Antibody Fv design against an Actinomycetes response regulator transcription factor

The target, a response regulator transcription factor from Actinomycetes (possibly a single domain of it), with residues unprefixed below: MAITSGYRRDPGPTPVAGGIHPRSDAEALTERELDGLRLIGRGATNTEIGQELYISEGTVKTHVGRIFSKLGLRDRAAAVVFAFDHGLVRPES

The starting Fv, numbered sequentially along its heavy (H:) and light (L:) chains: VH: QVQLKESGPGLVAPSQSLSITCTVSGFSLTSAIVHWVRQPPGKGLEWLGMMIAGGSTYYNSALKSRLSISKDNSKSQVFLKMNSLQTDDTAMYYCASWLEGSPPALYYWGQGTSVTVSS VL: DIVMTQSPSSLAMSVGQKVTMNCKSSQSLFLFLYQQNALAWYQQKPGQSPKLLIYFASTRESGVPDRFIGSGSGTDFTLTISSVEAEDLADYFCQQLFSFTSTFGGGTKVEIK

The predicted pose of the binder on its target:
Amino acid sequence: MAITSGYRRDPGPTPVAGGIHPRSDAEALTERELDGLRLIGRGATNTEIGQELYISEGTVKTHVGRIFSKLGLRDRAAAVVFAFDHGLVRPES
Amino acid sequence: QVQLKESGPGLVAPSQSLSITCTVSGFSLTSAIVHWVRQPPGKGLEWLGMMIAGGSTYYNSALKSRLSISKDNSKSQVFLKMNSLQTDDTAMYYCASWLEGSPPALYYWGQGTSVTVSS
Amino acid sequence: DIVMTQSPSSLAMSVGQKVTMNCKSSQSLFLFLYQQNALAWYQQKPGQSPKLLIYFASTRESGVPDRFIGSGSGTDFTLTISSVEAEDLADYFCQQLFSFTSTFGGGTKVEIK
């Protein structure tokens, strides 16, 4: 149904694991990248992310870079805001 | 079904090296986190080290200089090497594993292989 | 490294009695992703390999009887056998999987009178 004025769905992305939609020209987040984004949203350091996911810190840095690229995020602060805006983290104790 | 089986030399002379092979079936080593654990006779479990799915290795701080863990993904084998054996390295040696992404725990254990270090 | 301290080192109970053993870590084992503690309990019957009983401090592995109850959080954890059976004769170990350098507690030997 492409006939309504001004209506278009996001052009071309496949569904993202965990319900996060990438930018129109980006690949979907992997399950691992989504877990990383959840931890970023909780304020985890790269070291803490590596320990929780059982991956090296070098791999964490690669995943963080891919998350930012796929979602069009400028920096870590933007990623924290993004995680809250999409319900990946909740303000709880 | 996931199965792990250790294979080792049984008897080793002091100052020699130990090599143990853990053969895995039922999952791919590219998704596995594999731990090595030993148990001296009548004693508790001692964690030796692990390899995460990506291949990085981590070791018991007290034994680190003598240990090496490696794998061959195509053969579904993980290897433990320990150098400079002494009589107090006599123990049952186990490999144990879990799959990356699962809640952390050692879900799968081999039967163990007995290693005696004796002159 | 995270130190894991188990107590008591041994105990003996009659069938039907409640068994309680403790495990204390030198630092918190809390995982943000799971909202759970990276603490596992294992049973080792004589002559056998260890068997996973509990993960995430309180979640029973499949096939583990309801009488095995894990509890606690942060640094203080407990394994309880609500009504011990003869087949529960074993050594019990806790393990932290929070750090890349994992550690086991010293174990608790449970004997049946």

All structures and outcomes here are computational predictions judged at the binding interface, not measurements.

Step 1. L:L97K replaces a CDR-L3 leucine whose backbone hydrogen-bonds to Tyr54 of the target. The edit is predicted to be deleterious, and the starting design remains the parent. The variant cannot be placed reliably on the target. Although the bond comes from the main chain, leucine may support the local loop shape better than a long, charged side chain does.

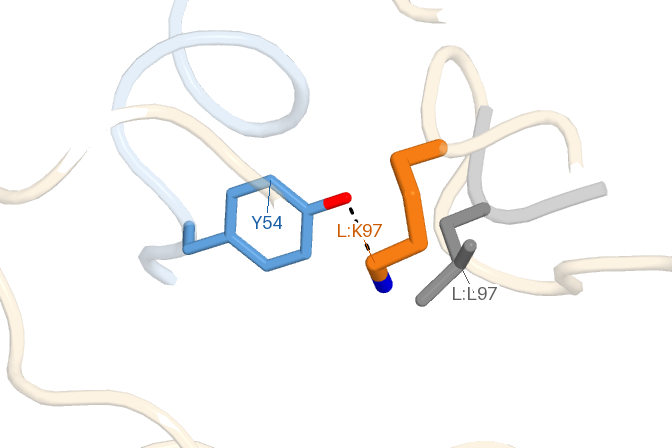
L:L97K beside Tyr54, with the old side chain in gray, the new one in orange and target residues in blue. Throughout, dashed lines are the polar contacts of just the one model drawn; the discussion ignores those that don't recur across predictions.

Step 2. L:L31R changes a CDR-L1 leucine that rests against Glu52. It underperforms in silico and is dropped. Arginine might seem a natural partner for glutamate, but no dependable binding mode emerges, suggesting that leucine's nonpolar fit matters more here than an opposite charge.

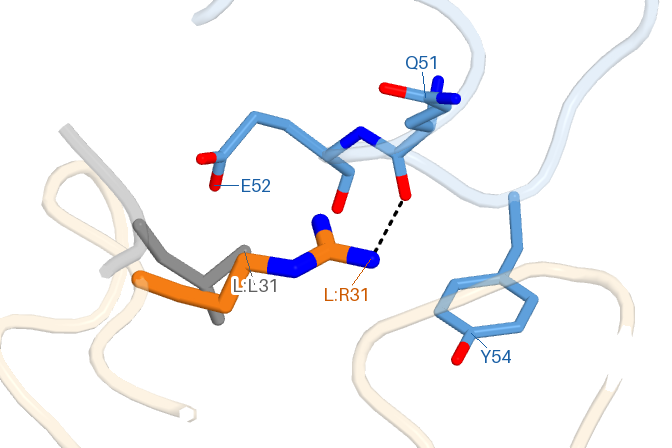
L:L31R with Gln51, Glu52 and Tyr54.

Step 3. H:I33G/L:F32I removes a CDR-H1 side chain lying against Tyr54 and alters a CDR-L1 residue whose backbone bonds to Glu52. The pair is predicted to be severely damaging and is discarded. The complex is too uncertain to read. Glycine could leave a gap beside Tyr54, and β-branched isoleucine could strain CDR-L1, but the two effects cannot be separated.

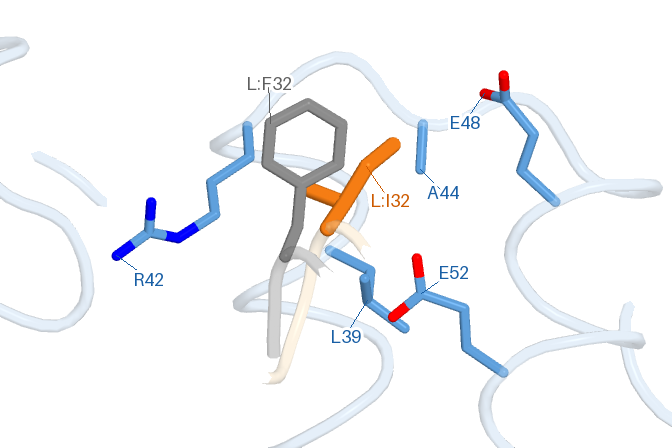
L:F32I with Leu39, Arg42, Ala44, Glu48 and Glu52.

Step 4. L:F32H again changes the phenylalanine whose backbone bonds to Glu52, this time alone. It is predicted to be beneficial, and the variant becomes the parent. L:His32 keeps the same bond, so the contacts do not explain the gain. A smaller, more polar ring may simply sit more easily near the target's charged residues.

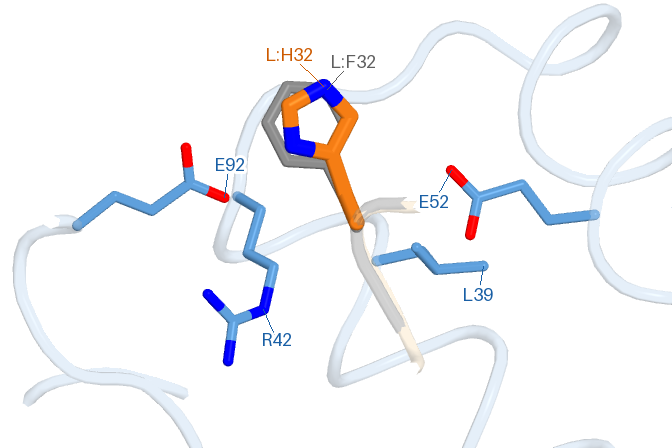
L:F32H with Leu39, Arg42, Glu52 and Glu92.

Step 5. H:E100L/L:Q35Y replaces a CDR-H3 glutamate that leans on Arg32 and forms a salt bridge with it, along with a CDR-L1 glutamine that grazes Arg42. The combination is computed to be highly unfavorable and is not kept. Its placement on the target is unreliable. Losing the charge pair without compensation could contribute, as could the added bulk of tyrosine.

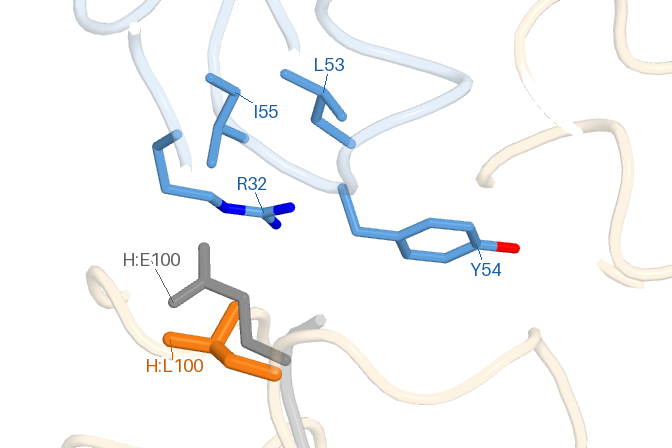
H:E100L near Arg32, Leu53, Tyr54 and Ile55, with the variant overlaid on the parent's pose.

Step 6. H:P104Q substitutes a CDR-H3 proline that sits against Tyr54. It underperforms heavily in silico, so the parent stands. H:Gln104 still contacts Tyr54 and adds a hydrogen bond to the backbone of Glu52, while H:Glu100 loses its packing against Arg32. The new bond probably cannot make up for the loop rigidity that proline supplies.

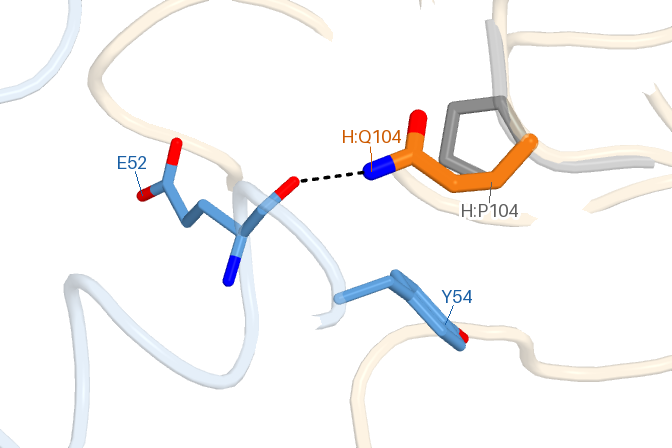
H:P104Q with Glu52 and Tyr54, the parent overlaid on the variant's pose.

Step 7. H:P104T puts a smaller polar residue in place of the same proline beside Tyr54. This edit is predicted to be strongly deleterious and is dropped. No trustworthy complex results. With both glutamine and threonine faring badly, the likely requirement is proline's compact, nonpolar ring and its restraint on the backbone.

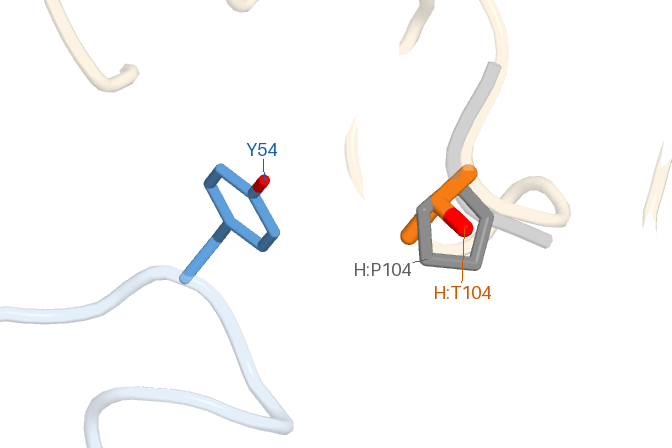
H:P104T beside Tyr54.

Step 8. H:W98F/L:F100Y changes a CDR-H3 tryptophan touching Tyr54 and a CDR-L3 phenylalanine touching Gly50, Gln51 and Tyr54. The pair is predicted to be advantageous and is carried forward. H:Phe98 holds the Tyr54 contact. L:Tyr100 gives up Tyr54 but stays against Gly50 and Gln51, bonding to Gln51 through its own backbone and to the Ile55 backbone through its hydroxyl. Elsewhere, L:His32 settles against Arg42, and H:Glu100 loses its packing against Arg32 while keeping the salt bridge. The new hydrogen bonds plausibly help, though neither edit is tested alone.

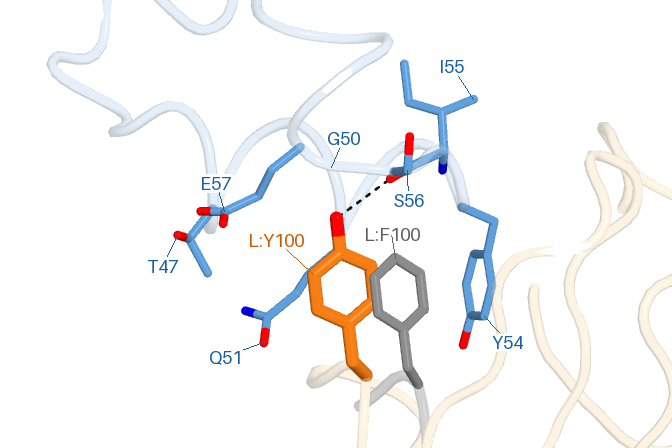
L:F100Y with Thr47, Gly50, Gln51, Tyr54, Ile55, Ser56 and Glu57.

Step 9. H:I52V/L:H32L/L:Q35R/L:F98K spans both chains. H:Ile52 in CDR-H2 contacts Tyr54 and Ile55, while L:His32 lies against Arg42, bonds to Glu92 and keeps its backbone bond to Glu52. L:Gln35 brushes Arg42 and Glu92, and L:Phe98 in CDR-L3 brushes Gln51. The set outperforms the parent in silico and replaces it. H:Val52 retains only Tyr54, and L:Arg35 and L:Lys98 remain marginal, near Arg42 and Gln51 respectively. L:Leu32 loses Glu92 but meets Ala44, and the backbones of L:Leu32 and L:Leu33 now bond to Arg42 as well as Glu52. Closer seating of CDR-L1 is a likely explanation, but no single edit can take the credit.

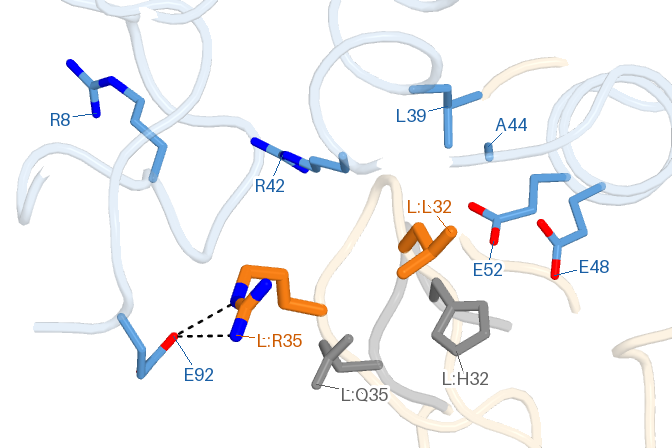
L:H32L/L:Q35R with Arg8, Leu39, Arg42, Ala44, Glu48, Glu52 and Glu92.

Step 10. H:M50V shortens a CDR-H2 methionine that reaches Tyr54. The change is computed to be unfavorable and is not retained. H:Val50 makes no consistent contact with the target, although L:Tyr100 gains a bond to the Gly50 backbone and packing against Ile55. Valine appears too short to fill the space beside Tyr54.

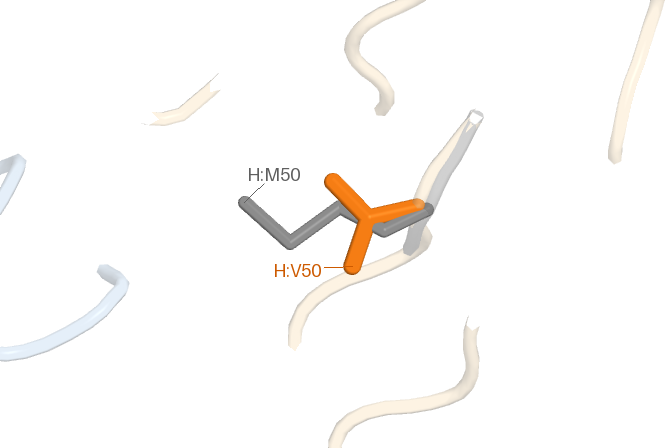
H:M50V, with the parent overlaid on the variant's pose and no target residue close enough to draw.

Step 11. H:E100W exchanges the glutamate paired with Arg32 for a large aromatic residue. It is predicted to be neutral, and the parent keeps glutamate. H:Trp100 lies against Arg32 and Ile55 and hydrogen-bonds to the backbone of Leu53. These contacts seem to offset the lost salt bridge, which also cautions against blaming step 5 on charge alone.

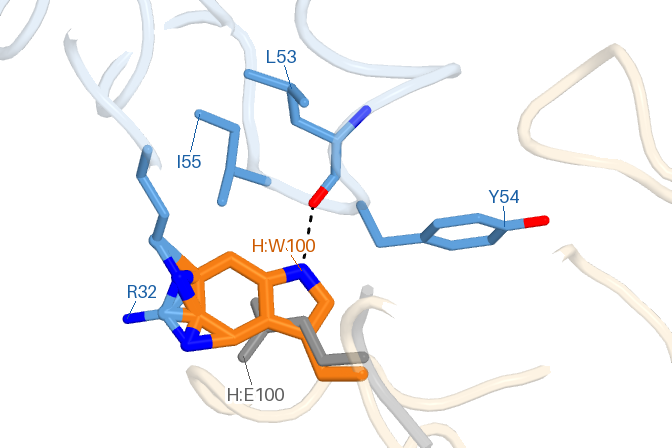
H:E100W with Arg32, Leu53, Tyr54 and Ile55.

Step 12. H:F98Y/L:L31A/L:L33I/L:L97R alters the phenylalanine against Tyr54, the leucine against Glu52 and the leucine whose backbone bonds to Tyr54. It also changes L:Leu33, which nestles among Asp35, Arg38 and Leu39 and makes backbone bonds to Arg42 and Glu52. The set is predicted to be very damaging and is discarded. No binding mode can be assigned with confidence. The result agrees with the sensitivity of L:Leu31 and L:Leu97 in steps 1 and 2, but any of the edits could contribute.

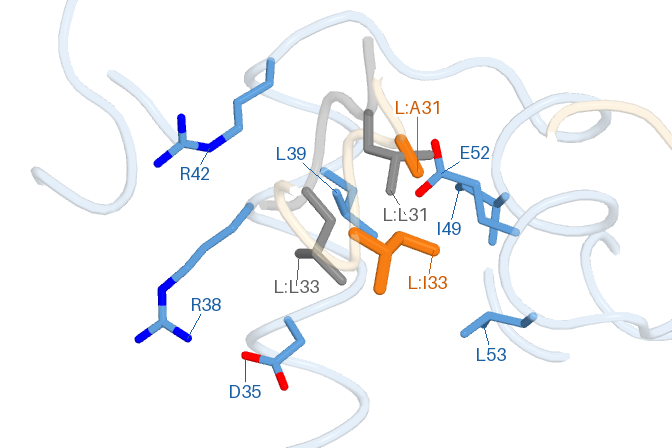
L:L33I/L:L31A with Asp35, Arg38, Leu39, Arg42, Ile49, Glu52 and Leu53.

Step 13. L:L32A/L:L33K/L:Y34L/L:Y100F replaces both CDR-L1 leucines that bond to Arg42 and Glu52, the neighboring tyrosine that skims Glu52, and the CDR-L3 tyrosine that bonds to Gln51 and Ile55. It is computed to be sharply unfavorable, leaving the parent unchanged. The modelled complex is unreliable. Possible causes include reduced packing at Ala44, a positive charge near Arg38 and the missing hydroxyl at Ile55, none of them isolated.

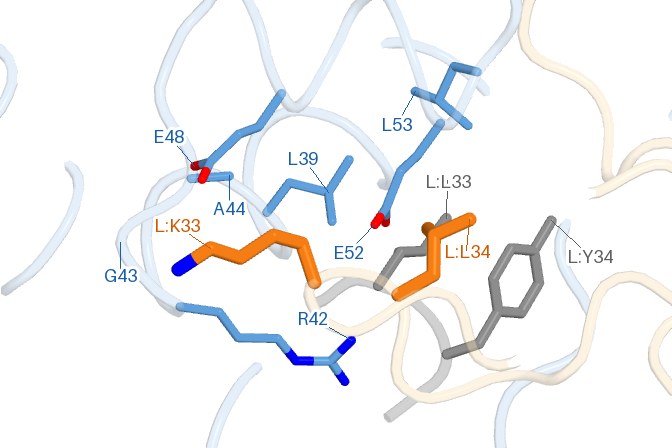
L:L33K/L:Y34L with Leu39, Arg42, Gly43, Ala44, Glu48, Glu52 and Leu53.

Step 14. H:F98L/H:E100R/H:P104L/L:S99N changes the CDR-H3 phenylalanine and proline that touch Tyr54, the glutamate paired with Arg32, and a CDR-L3 serine in faint contact with Gln51. The variant underperforms in silico and is dropped. Both new leucines contact Tyr54 and L:Asn99 meets Gln51 more fully, but H:Arg100 brings a positive charge close to Arg32. The Fv shifts, and L:Leu97 loses its backbone bond to Tyr54. Charge repulsion and the loss of proline are both plausible contributors.

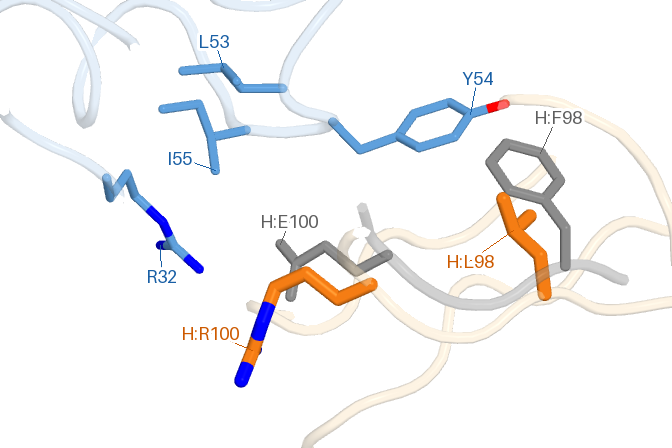
H:E100R/H:F98L with Arg32, Leu53, Tyr54 and Ile55.

Step 15. H:S31E/L:N37Y edits CDR-H1 and CDR-L1 residues that make no consistent contact with the target. The pair is predicted to be tolerated, without a gain, and is not adopted. The Fv shifts, but neither new side chain engages the target steadily, which probably explains the unchanged outcome.

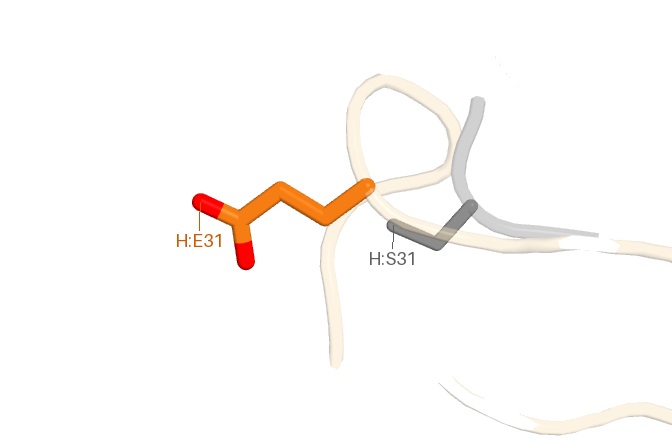
H:S31E, with no target residue close enough to draw.

The best design comes from step 9 and carries H:I52V/H:W98F/L:F32L/L:Q35R/L:F98K/L:F100Y. It outperforms the starting Fv by a wide margin in silico, and its interface is predicted with confidence.

Its sequence is: VH: QVQLKESGPGLVAPSQSLSITCTVSGFSLTSAIVHWVRQPPGKGLEWLGMMVAGGSTYYNSALKSRLSISKDNSKSQVFLKMNSLQTDDTAMYYCASFLEGSPPALYYWGQGTSVTVSS VL: DIVMTQSPSSLAMSVGQKVTMNCKSSQSLFLLLYRQNALAWYQQKPGQSPKLLIYFASTRESGVPDRFIGSGSGTDFTLTISSVEAEDLADYFCQQLKSYTSTFGGGTKVEIK

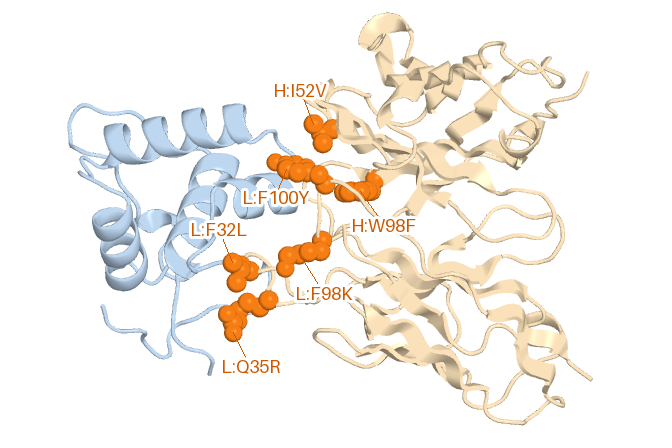
The final complex, with the target in pale blue, the Fv in pale orange and side chains that differ from the start as orange spheres.

The predictions favor a binder that surrounds the target's Tyr54 with nonpolar side chains, here H:Ile33, H:Met50, H:Val52, H:Phe98 and H:Pro104, while the backbone of L:Leu97 bonds to it. Single edits support methionine's reach at H:50, proline at H:104, and leucine over a basic residue at L:31 and L:97.

Along the neighboring helices, the favored CDR-L1 presents leucines to Glu52, Ala44 and the Asp35, Arg38 and Leu39 patch, with backbone bonds to Arg42 and Glu52. Tyrosine at L:100 suits Gly50, Gln51 and the Ile55 backbone, although that evidence comes from combined edits. Opposite Arg32, H:100 accepts either glutamate for a salt bridge or tryptophan for broad packing.

The predictions argue against shortening H:Met50, trading H:Pro104 for a polar residue even when it adds a hydrogen bond, and replacing the light chain's contact leucines with charged residues. More tentatively, they disfavor a positive charge facing Arg32.